# Designing a nanobody against a GNAT family N-acetyltransferase

Our target was a GNAT family N-acetyltransferase from Micrococcales.

Target sequence: MGPTDLAVEQGTPDDVTQAVALLDGARRWLHERSIDQWRHAIPAEVVLGDAERGELFVVRDQSGLQAIITVTDHDAETWGTDTAPALYVHRLAVAQASRGRGLGHELLSWASARAADQRKTFVRLDCTDDNHGLRRFYESQGFQHVRDTTVTAPGSTRVLGSSLYQRAVASPDRGPGRHGDERSDARRT

Starting nanobody, numbered sequentially along the chain: QVQLQESGGGSVQAGGSLRLSCVASGSISGIFLMDWYRQAPGKQRELVAGIFSSGYTIYGDFVKGRFTISRDNAKNTVYLQMDSLKPEDTAVYYCAATARIGPGRYGTYWGHGTQVTVSS

Predicted structure:
Amino acid sequence: MGPTDLAVEQGTPDDVTQAVALLDGARRWLHERSIDQWRHAIPAEVVLGDAERGELFVVRDQSGLQAIITVTDHDAETWGTDTAPALYVHRLAVAQASRGRGLGHELLSWASARAADQRKTFVRLDCTDDNHGLRRFYESQGFQHVRDTTVTAPGSTRVLGSSLYQRAVASPDRGPGRHGDERSDARRT
Amino acid sequence: QVQLQESGGGSVQAGGSLRLSCVASGSISGIFLMDWYRQAPGKQRELVAGIFSSGYTIYGDFVKGRFTISRDNAKNTVYLQMDSLKPEDTAVYYCAATARIGPGRYGTYWGHGTQVTVSS
């Protein structure tokens, strides 16, 4: 089955109930596989905040909400003082019935185009360090591992190991040696 | 509203080369990114290469310098030059475009795909 045209729309507060259900389905799937990503349910107020700030985006079809992604201009909690211009991807989830349709990489392609349109240098994201399937998926999409760190789960006090990834969408700084910086292992742990 | 047409696929021996083309038409002024993806039977679709409106290019890890994406803006055409082809490059190759389609709205459009077959 070939790919179909995809429209990514800005989410609204009306999408929050379905978005939370999508995230909860993804969480249960990970829990069944003993993967620590989203160990606790993501609170509805987190997703409502995403929508109210205009940061939640959705894919809908005739059967309802099929995928979500939150994008932000900053993530100091995860990335600390690394202030390179970036679009930060959070809460990327695909409905179980839609898995295998390629919506995950379509949303990452969408995020890359949006980042370029906003004149960012990178798209950045993270996942729990034990989610090897998602890490492999990001790597297959041209994301490079930057480092591992610890983060506080959304709406929680629990600390998790997180693997940080980025993909360039524009040339980093145009100095003569900047292409060589792509190969720096100083960001690996 | 964006129409994409791929061409240039076919069969080639391992070590050979092919050049794929993707012509964009319709409401193309809002396009920010054009990509090539590929999908082999039973596998997930994966990014091969992309070119942003700025001219910046990206490649999937498996490419390892063998493929080059380029653009001819006068013809609204994106090319994928594939050199040193291997049997594992056998797949349907799809062109995709990501464009603004309205205020706060973005869409991804796909071509129908072109088959590339690399025999050992």
């Amino acid at each position: 089955m070939g790919p179909t045209d995809l429209a990514v729309e800005q989410g609204t507060p009306d999408d929050v109930t379905q978005a939370v259900a999508l995230l909860d389905g993804a969480r249960r799937w990970l829990h069944e596989r003993s993967i620590d990503q989203w160990r606790h349910a993501i609170p509805a107020e987190v997703v409502l905040g995403d929508a109210e700030r205009g940061e939640l985006f959705v894919v809908r079809d005739q059967s309802g909400l099929q995928a979500i992604i939150t994008v932000t201009d900053h993530d100091a909690e995860t990335w600390g003082t690394d202030t390179a211009p970036a679009l930060y991807v959070h809460r990327l989830a695909v409905a179980q019935a839609s898995r295998g349709r390629g919506l995950g990489h379509e949303l990452l392609s969408w995020a890359s185009a949006r980042a370029a349109d906003q004149r960012k240098t990178f798209v950045r994201l993270d996942c729990t360090d034990d989610n090897h399937g998602l890490r492999r998926f990001y790597e297959s999409q041209g994301f490079q591992h930057v480092r591992d760190t610890t983060v506080t789960a959304p709406g929680s006090t629990r600390v998790l190991g997180s693997s940080l990834y980025q993909r360039a969408v524009a040339s980093p700084d145009r100095g003569p040696g900047r292409h060589g910086d792509e190969r720096s292992d100083a960001r690996r742990t | 509203q964006v129409q994409l047409q791929e061409s240039g696929g076919g069969s080639v021996q391992a070590g050979g080369s092919l050049r794929l083309s993707c012509v964009a038409s319709g409401s193309i002024s809002g396009i920010f990114l054009m990509d090539w993806y590929r999908q082999a039977p039973g596998k997930q679709r994966e990014l091969v290469a992309g070119i942003f409106s700025s001219g910046y290019t990206i490649y999937g890890d498996f490419v390892k310098g063998r493929f080059t994406i380029s653009r001819d803006n006068a013809k609204n055409t994106v090319y994928l030059q594939m050199d040193s082809l291997k049997p594992e490059d056998t797949a349907v190759y799809y062109c995709a475009a990501t464009a603004r389609i309205g205020p706060g709205r973005y869409g991804t459009y796909w071509g129908h795909g072109t088959q590339v077959t690399v025999s050992s």

All structures and effects described here were computed rather than measured, and may not reflect real binding.

## Ile58Trp

Against the target, Ile58Trp made for a worse predicted binder. In the nanobody's CDR2, Ile58 had rested against the target's Arg167. With tryptophan there, no reliable pose emerged, perhaps because the large ring lacked room. The starting sequence remained our working design.

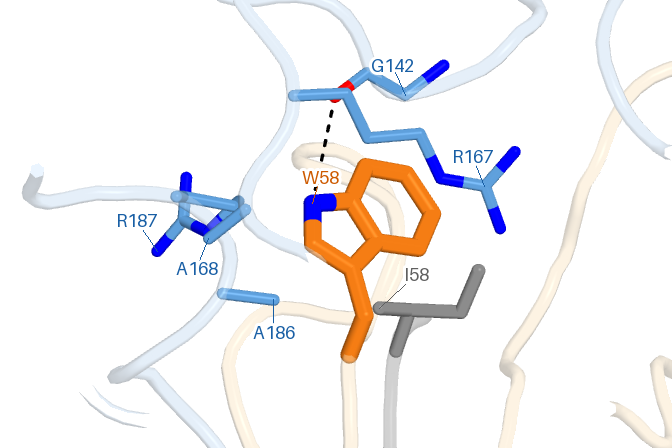
Ile58Trp near target Arg167 and Ala168, with the old side chain gray, the new one orange and target residues blue. Dashes in these pictures mark polar contacts in a single prediction; the text goes by what most predictions agree on, which may be fewer bonds.

## Tyr56Ser

For binding to the target, Tyr56Ser was predicted to be detrimental. This CDR2 tyrosine had lain along the target's Ala168, Val169, Ala170 and Ser171, where a strand runs into a loop. The variant's placement was uncertain, and presumably serine was too small to cover that stretch. We kept the tyrosine.

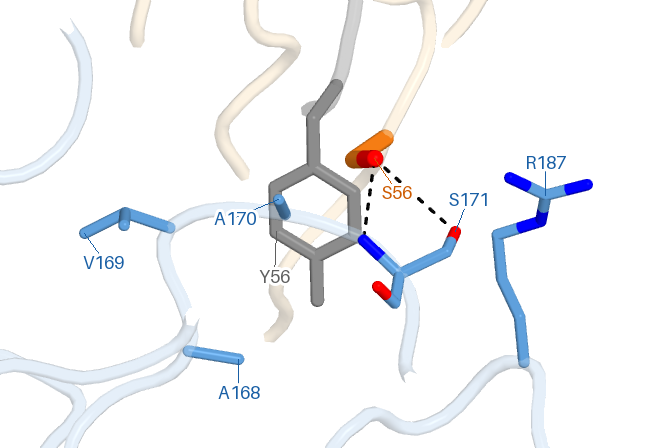
Tyr56Ser beside target residues Ala168 to Ser171.

## Tyr56His

Introducing Tyr56His was expected to lower binding. Histidine offered a ring to the same stretch, but a smaller, more polar one, which may explain why the complex could not be modelled with confidence. Tyr56 stayed.

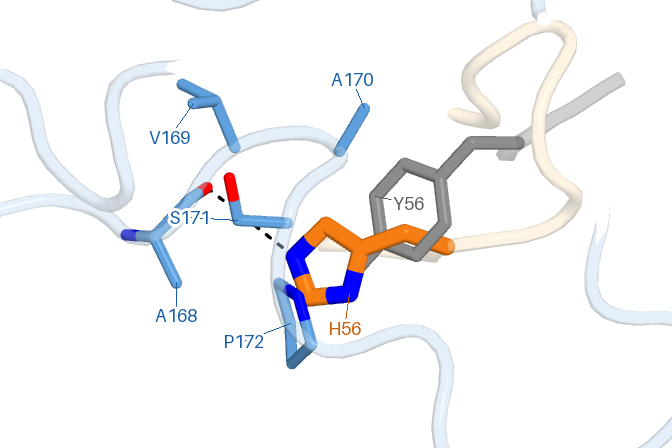
Tyr56His beside target residues Ala168 to Pro172.

## Tyr56Gln and Arg105Lys

With Tyr56Gln and Arg105Lys, predicted target engagement fell far below the working design's. The pair removed the CDR2 ring and altered the CDR3 arginine that had formed a salt bridge with the target's Glu9. Lysine kept the charge, yet no dependable pose resulted. Either mutation could have been responsible, and we retained neither.

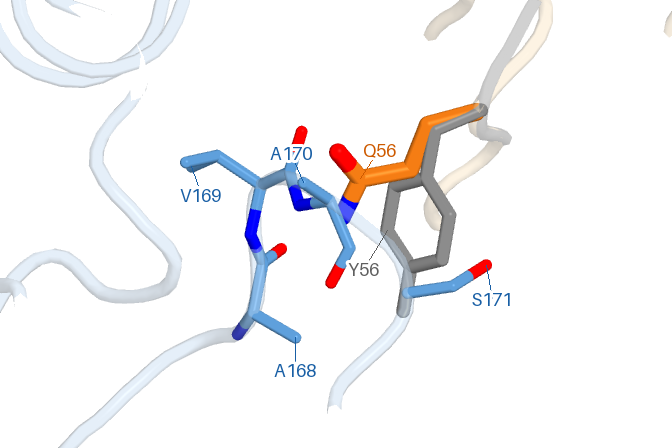
Tyr56Gln, laid onto the earlier pose, beside target residues Ala168 to Ser171.

## Arg100Tyr and Ile101Leu

Together, Arg100Tyr and Ile101Leu made for a much worse predicted binder. In CDR3, Arg100 had paired with the target's Asp117, while Ile101 only grazed its Ala7. The variant could not be placed reliably and was dropped. I would suspect the lost charge pair, though the mutations were never separated.

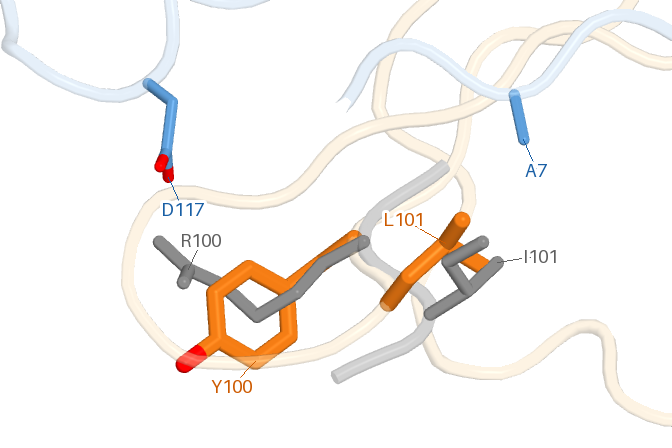
Arg100Tyr and Ile101Leu, laid onto the earlier pose, with target Asp117 and Ala7.

## Thr108Ile

For binding, Thr108Ile was predicted to be highly beneficial. This CDR3 threonine had made a backbone-to-backbone hydrogen bond with the target's Leu6. Isoleucine kept that bond and added packing against Leu6 and the target's helical Glu106. Further along CDR3, Gly104 gained a backbone bond with the target's Gln10.

Notice that both side chains are beta-branched, a shape suited to strands. Exchanging the hydroxyl for more hydrocarbon probably filled the space between the target's strand and helix while preserving the backbone pairing. This became the working design.

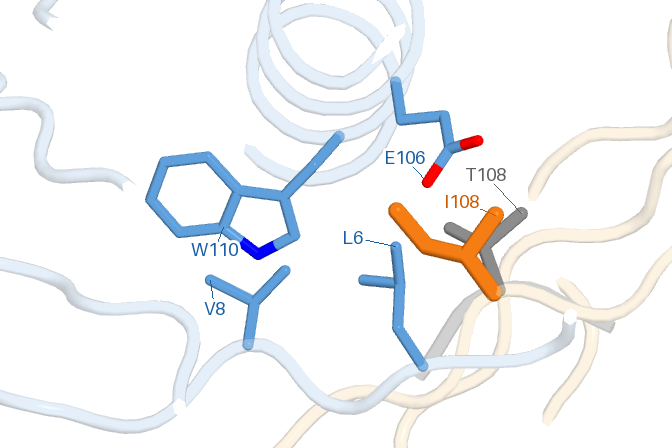
Thr108Ile among target Leu6, Val8, Glu106 and Trp110.

## Tyr56Leu

Introducing Tyr56Leu was expected to lower binding sharply. Leucine gave up the target's Ala168 to Ser171 stretch and leaned on its Arg167 instead. The nanobody's Ile58 lost that arginine, and its Tyr37 lost the target's His105. Hydrophobicity alone apparently could not replace a flat ring, so we kept Tyr56.

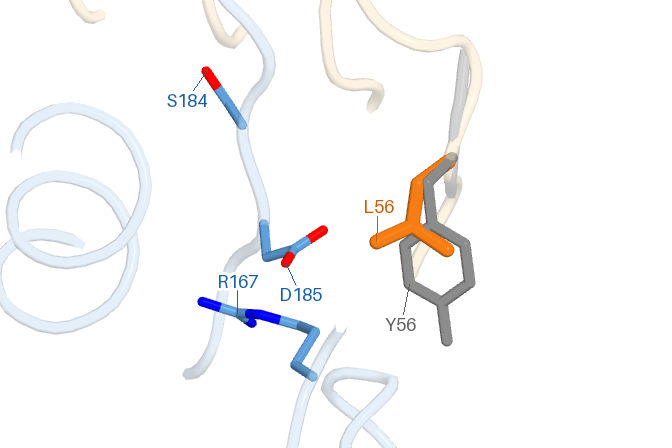
Tyr56Leu, with the old binder laid onto the new pose, near target Arg167, Ser184 and Asp185.

## Ile58Arg and Gly104Lys

Predicted engagement was greatly reduced by Ile58Arg with Gly104Lys. The first put a positive charge where isoleucine had met the target's Arg167, and the second added a side chain where glycine had bonded to the backbone of its Gln10. Charge repulsion or a strained loop might explain the lack of a trustworthy pose. Both mutations were discarded.

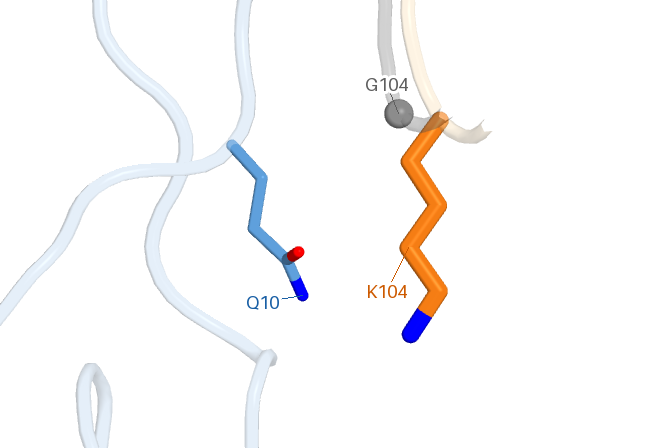
Gly104Lys beside target Gln10.

## Gly107Met and Ile108Gly

Against the target, Gly107Met with Ile108Gly made for a far poorer predicted binder. In CDR3, methionine added bulk where glycine had brushed the target's Leu6 and Ala7, while the new glycine removed the side chain that had packed against its Leu6 and Glu106. Either could have disturbed the strand pairing. No convincing pose was found, and the working design stood.

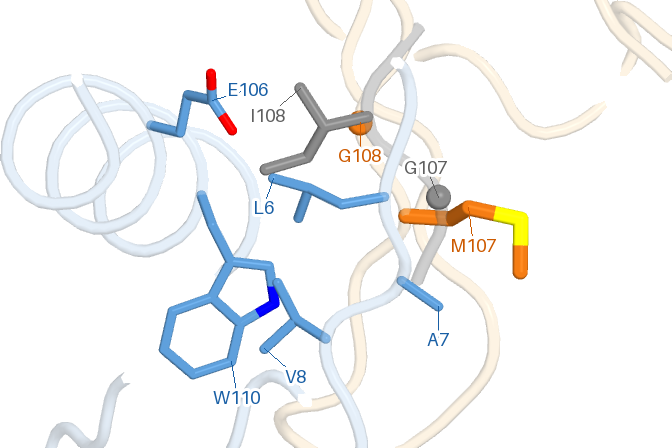
Gly107Met and Ile108Gly, laid onto the earlier pose, near target Leu6, Ala7 and Glu106.

## Tyr56Phe

For binding, Tyr56Phe was predicted to be roughly neutral. Phenylalanine covered the target's Ala168 to Ser171 just as tyrosine had, although the nanobody's Tyr37 lost contact with the target's His105. This suggested that the ring mattered and the hydroxyl was dispensable. With nothing gained, we stayed with tyrosine.

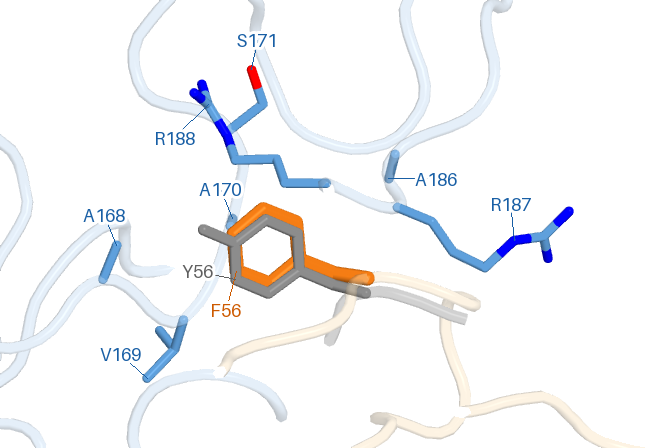
Tyr56Phe near target residues Ala168 to Ser171 and Ala186 to Arg188.

## Phe32Ile and Phe52Tyr

Introducing Phe32Ile and Phe52Tyr was expected to raise binding. In the working design's CDR1, Phe32 had touched the target's Asp117, and isoleucine reached its Ala113 as well. In CDR2, Tyr52 kept phenylalanine's contacts with the target's Ser112, Ala116 and Val169. The compact isoleucine may have fitted the helix more closely, but neither mutation was tested alone. Both entered the working design.

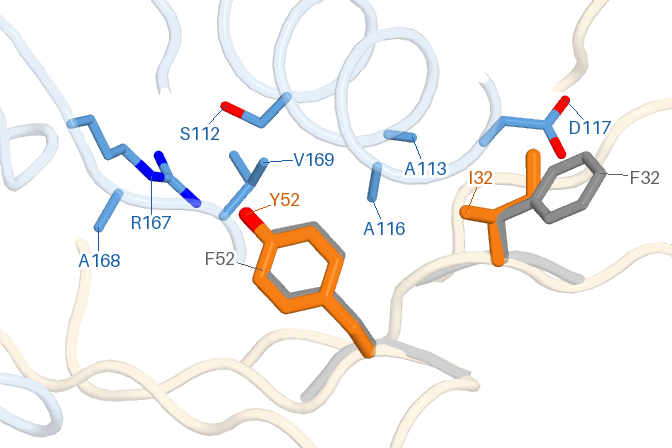
Phe32Ile and Phe52Tyr against target Ser112, Ala113, Ala116, Asp117 and Val169.

## Ile32Phe and Thr98Gly

Under Ile32Phe and Thr98Gly, predicted engagement dropped steeply. The pose shifted: the restored phenylalanine left the target's Asp117 and lay against its Ser109, Trp110 and Ala113. The nanobody's Leu33 and its CDR3 position 98 both lost Ala113, and its Tyr37 lost a hydrogen bond to Ser109.

New contacts appeared, including a hydrogen bond from the nanobody's Asp35 to the target's His105, but that aspartate also came near the like-charged Glu106. The pair seemed to unseat the nanobody from its place on the helix, and we left it behind.

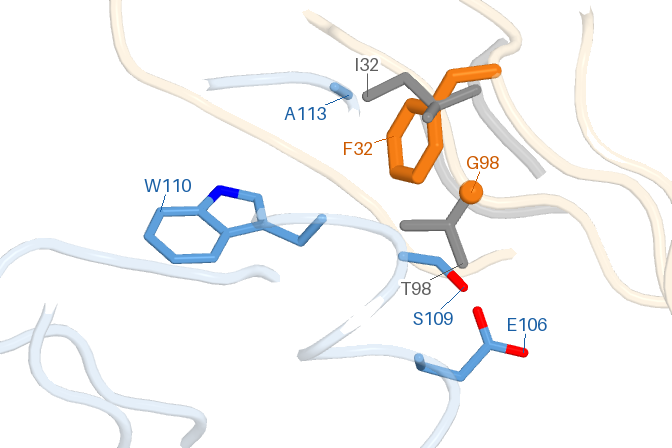
Ile32Phe and Thr98Gly, with the old binder laid onto the new pose, near target Glu106, Ser109, Trp110 and Ala113.

## Leu33Ala and Thr98Asp

Leu33Ala with Thr98Asp made for a much weaker predicted binder. Both original residues, in CDR1 and CDR3, had packed against the target's Ala113. Shrinking one and charging the other plausibly spoiled the cover over that methyl group. The pose became uncertain, and we adopted neither mutation.

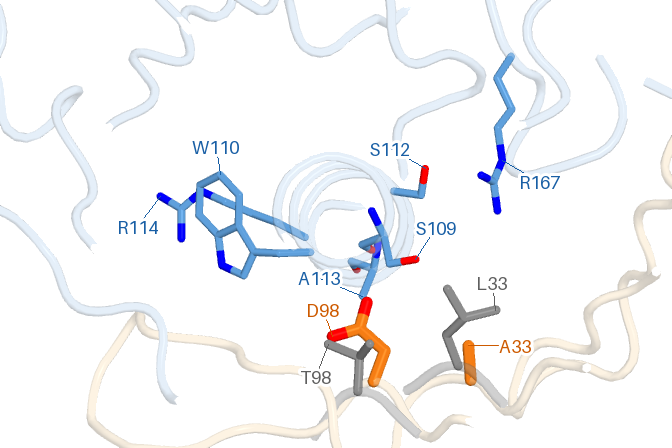
Leu33Ala and Thr98Asp, laid onto the earlier pose, around target Ser109, Trp110 and Ala113.

## Tyr56Trp and Ile108Asn

For binding, Tyr56Trp with Ile108Asn was predicted to be detrimental. Tryptophan kept the tyrosine's contacts, reached the target's Pro172 and hydrogen-bonded to the backbone of its Ala168. Asparagine retained the backbone bond to the target's Leu6 but traded isoleucine's packing for hydrogen bonds with its Glu106. Among other rearrangements, the nanobody's Gly104 lost the target's Gln10, and Leu33 lost Ala113.

New hydrogen bonds must repay the cost of shedding water, and these perhaps could not make up for the lost packing. Tryptophan's own effect remained unknown, and neither mutation was kept.

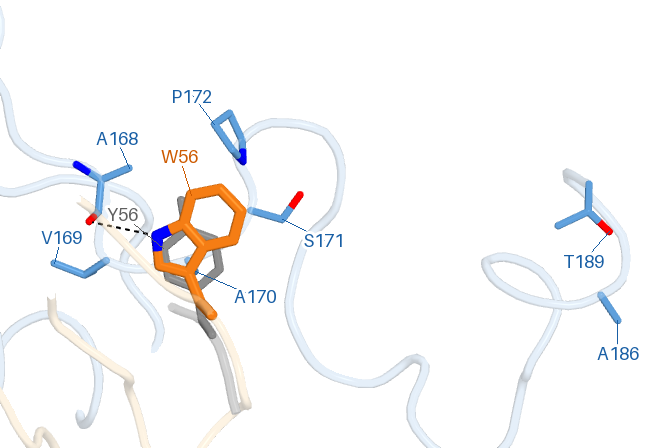
Tyr56Trp along target residues Ala168 to Pro172.

## Pro103Glu

Introducing Pro103Glu was expected to leave binding about intact. Neither residue at this CDR3 position made lasting contact with the target, which probably explained the tolerance. The nanobody's Tyr106 lost a hydrogen bond to the target's Arg114 at no evident cost. We kept the proline.

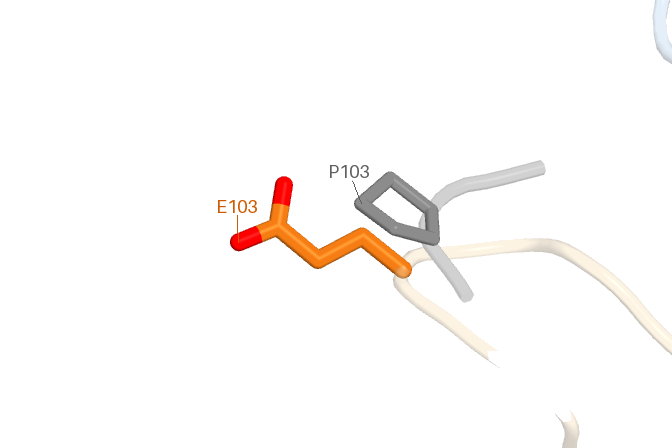
Pro103Glu, with no target residue close enough to be drawn.

## Thr57Leu

With Thr57Leu, predicted engagement was comparable to the working design's. This CDR2 threonine had only skimmed the target's Arg187, and leucine found no stable partner. Again, the bond between the nanobody's Tyr106 and the target's Arg114 vanished without apparent penalty. Thr57 stayed.

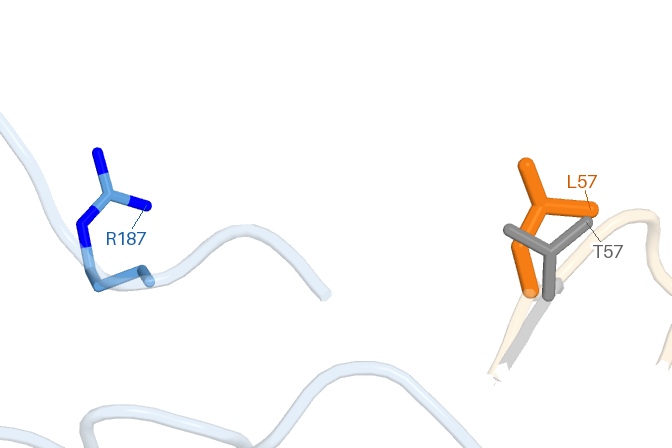
Thr57Leu near target Arg187.

## Ile32Phe and Tyr106Phe

Against the target, Ile32Phe with Tyr106Phe made for a far worse predicted binder. Ile32 had covered the target's Ala113 and Asp117. In CDR3, Tyr106 had paired with the backbone of the target's Val8, packed against its Trp110 and Arg114, and hydrogen-bonded to that arginine. The variant had no reliable pose and was set aside. Since the Arg114 bond had seemed expendable and phenylalanine at 32 had been accommodated before, the contacts did not readily explain so large a loss.

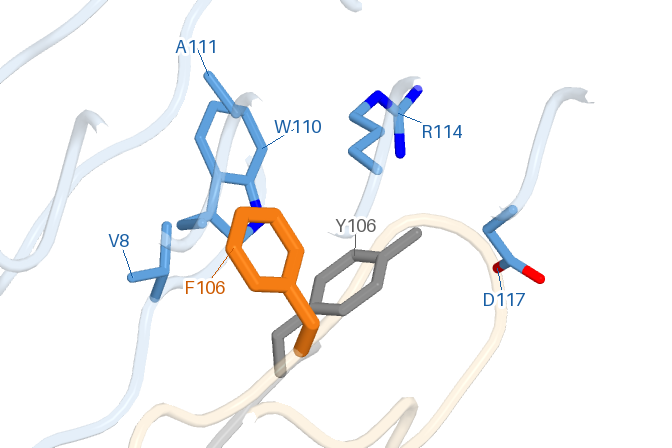
Tyr106Phe, laid onto the earlier pose, among target Val8, Trp110 and Arg114.

## Arg105Tyr

For binding, Arg105Tyr was predicted to be detrimental. Arginine had packed against the target's Glu9 and formed a salt bridge with it, whereas tyrosine merely brushed its Val8. The nanobody's Gly104 switched from the target's Gln10 to Arg114, and fresh packing by Tyr106 and Ile108 evidently did not compensate. The salt bridge probably helped hold CDR3 along the strand, and we kept Arg105.

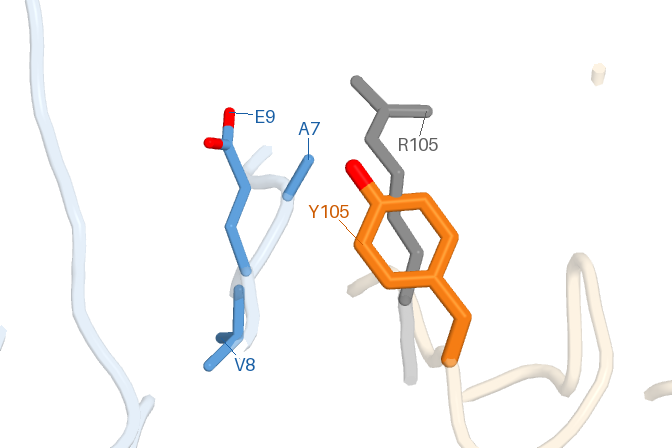
Arg105Tyr beside target Ala7, Val8 and Glu9.

## What the predictions favored

The best design carried Phe32Ile, Phe52Tyr and Thr108Ile. Its interface was modelled with confidence, and its predicted binding was far better than the starting nanobody's.

Final sequence: QVQLQESGGGSVQAGGSLRLSCVASGSISGIILMDWYRQAPGKQRELVAGIYSSGYTIYGDFVKGRFTISRDNAKNTVYLQMDSLKPEDTAVYYCAATARIGPGRYGIYWGHGTQVTVSS

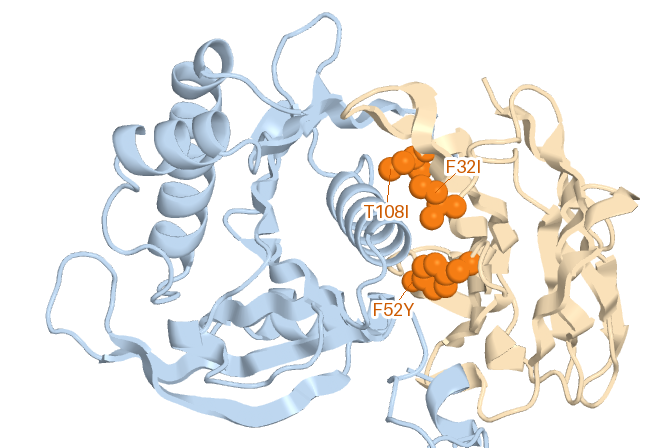
The final complex, with the target pale blue, the nanobody pale orange and the side chains that differ from the start as orange spheres.

So what did this target want? Along its N-terminal strand, the predictions favored CDR3 backbone pairing, from Gly104, Tyr106 and Ile108 to the target's Gln10, Val8 and Leu6. A branched hydrophobic side chain at 108 gave the clearest gain. Arginines at 105 and 100 met the target's Glu9 and Asp117, though only 105 was tested alone.

On the helix around the target's Ala113, the predictions favored close, uncharged packing from Ile32, Leu33 and Thr98, with Tyr52 alongside, all judged from paired mutations. Along the target's Ala168 to Ser171, they favored tyrosine or phenylalanine at 56, with Ile58 against Arg167. Framework residues including Tyr37, Arg45, Leu47, Tyr94 and Trp110 completed the modelled interface but were never varied.

The predictions argued against small, polar or aliphatic replacements at 56, tryptophan at 58 and giving up the charge at 105. More tentatively, they discouraged stripping away the packing at 33, 98 or 108. Positions 57 and 103 tolerated the mutations tried, but offered no predicted gain.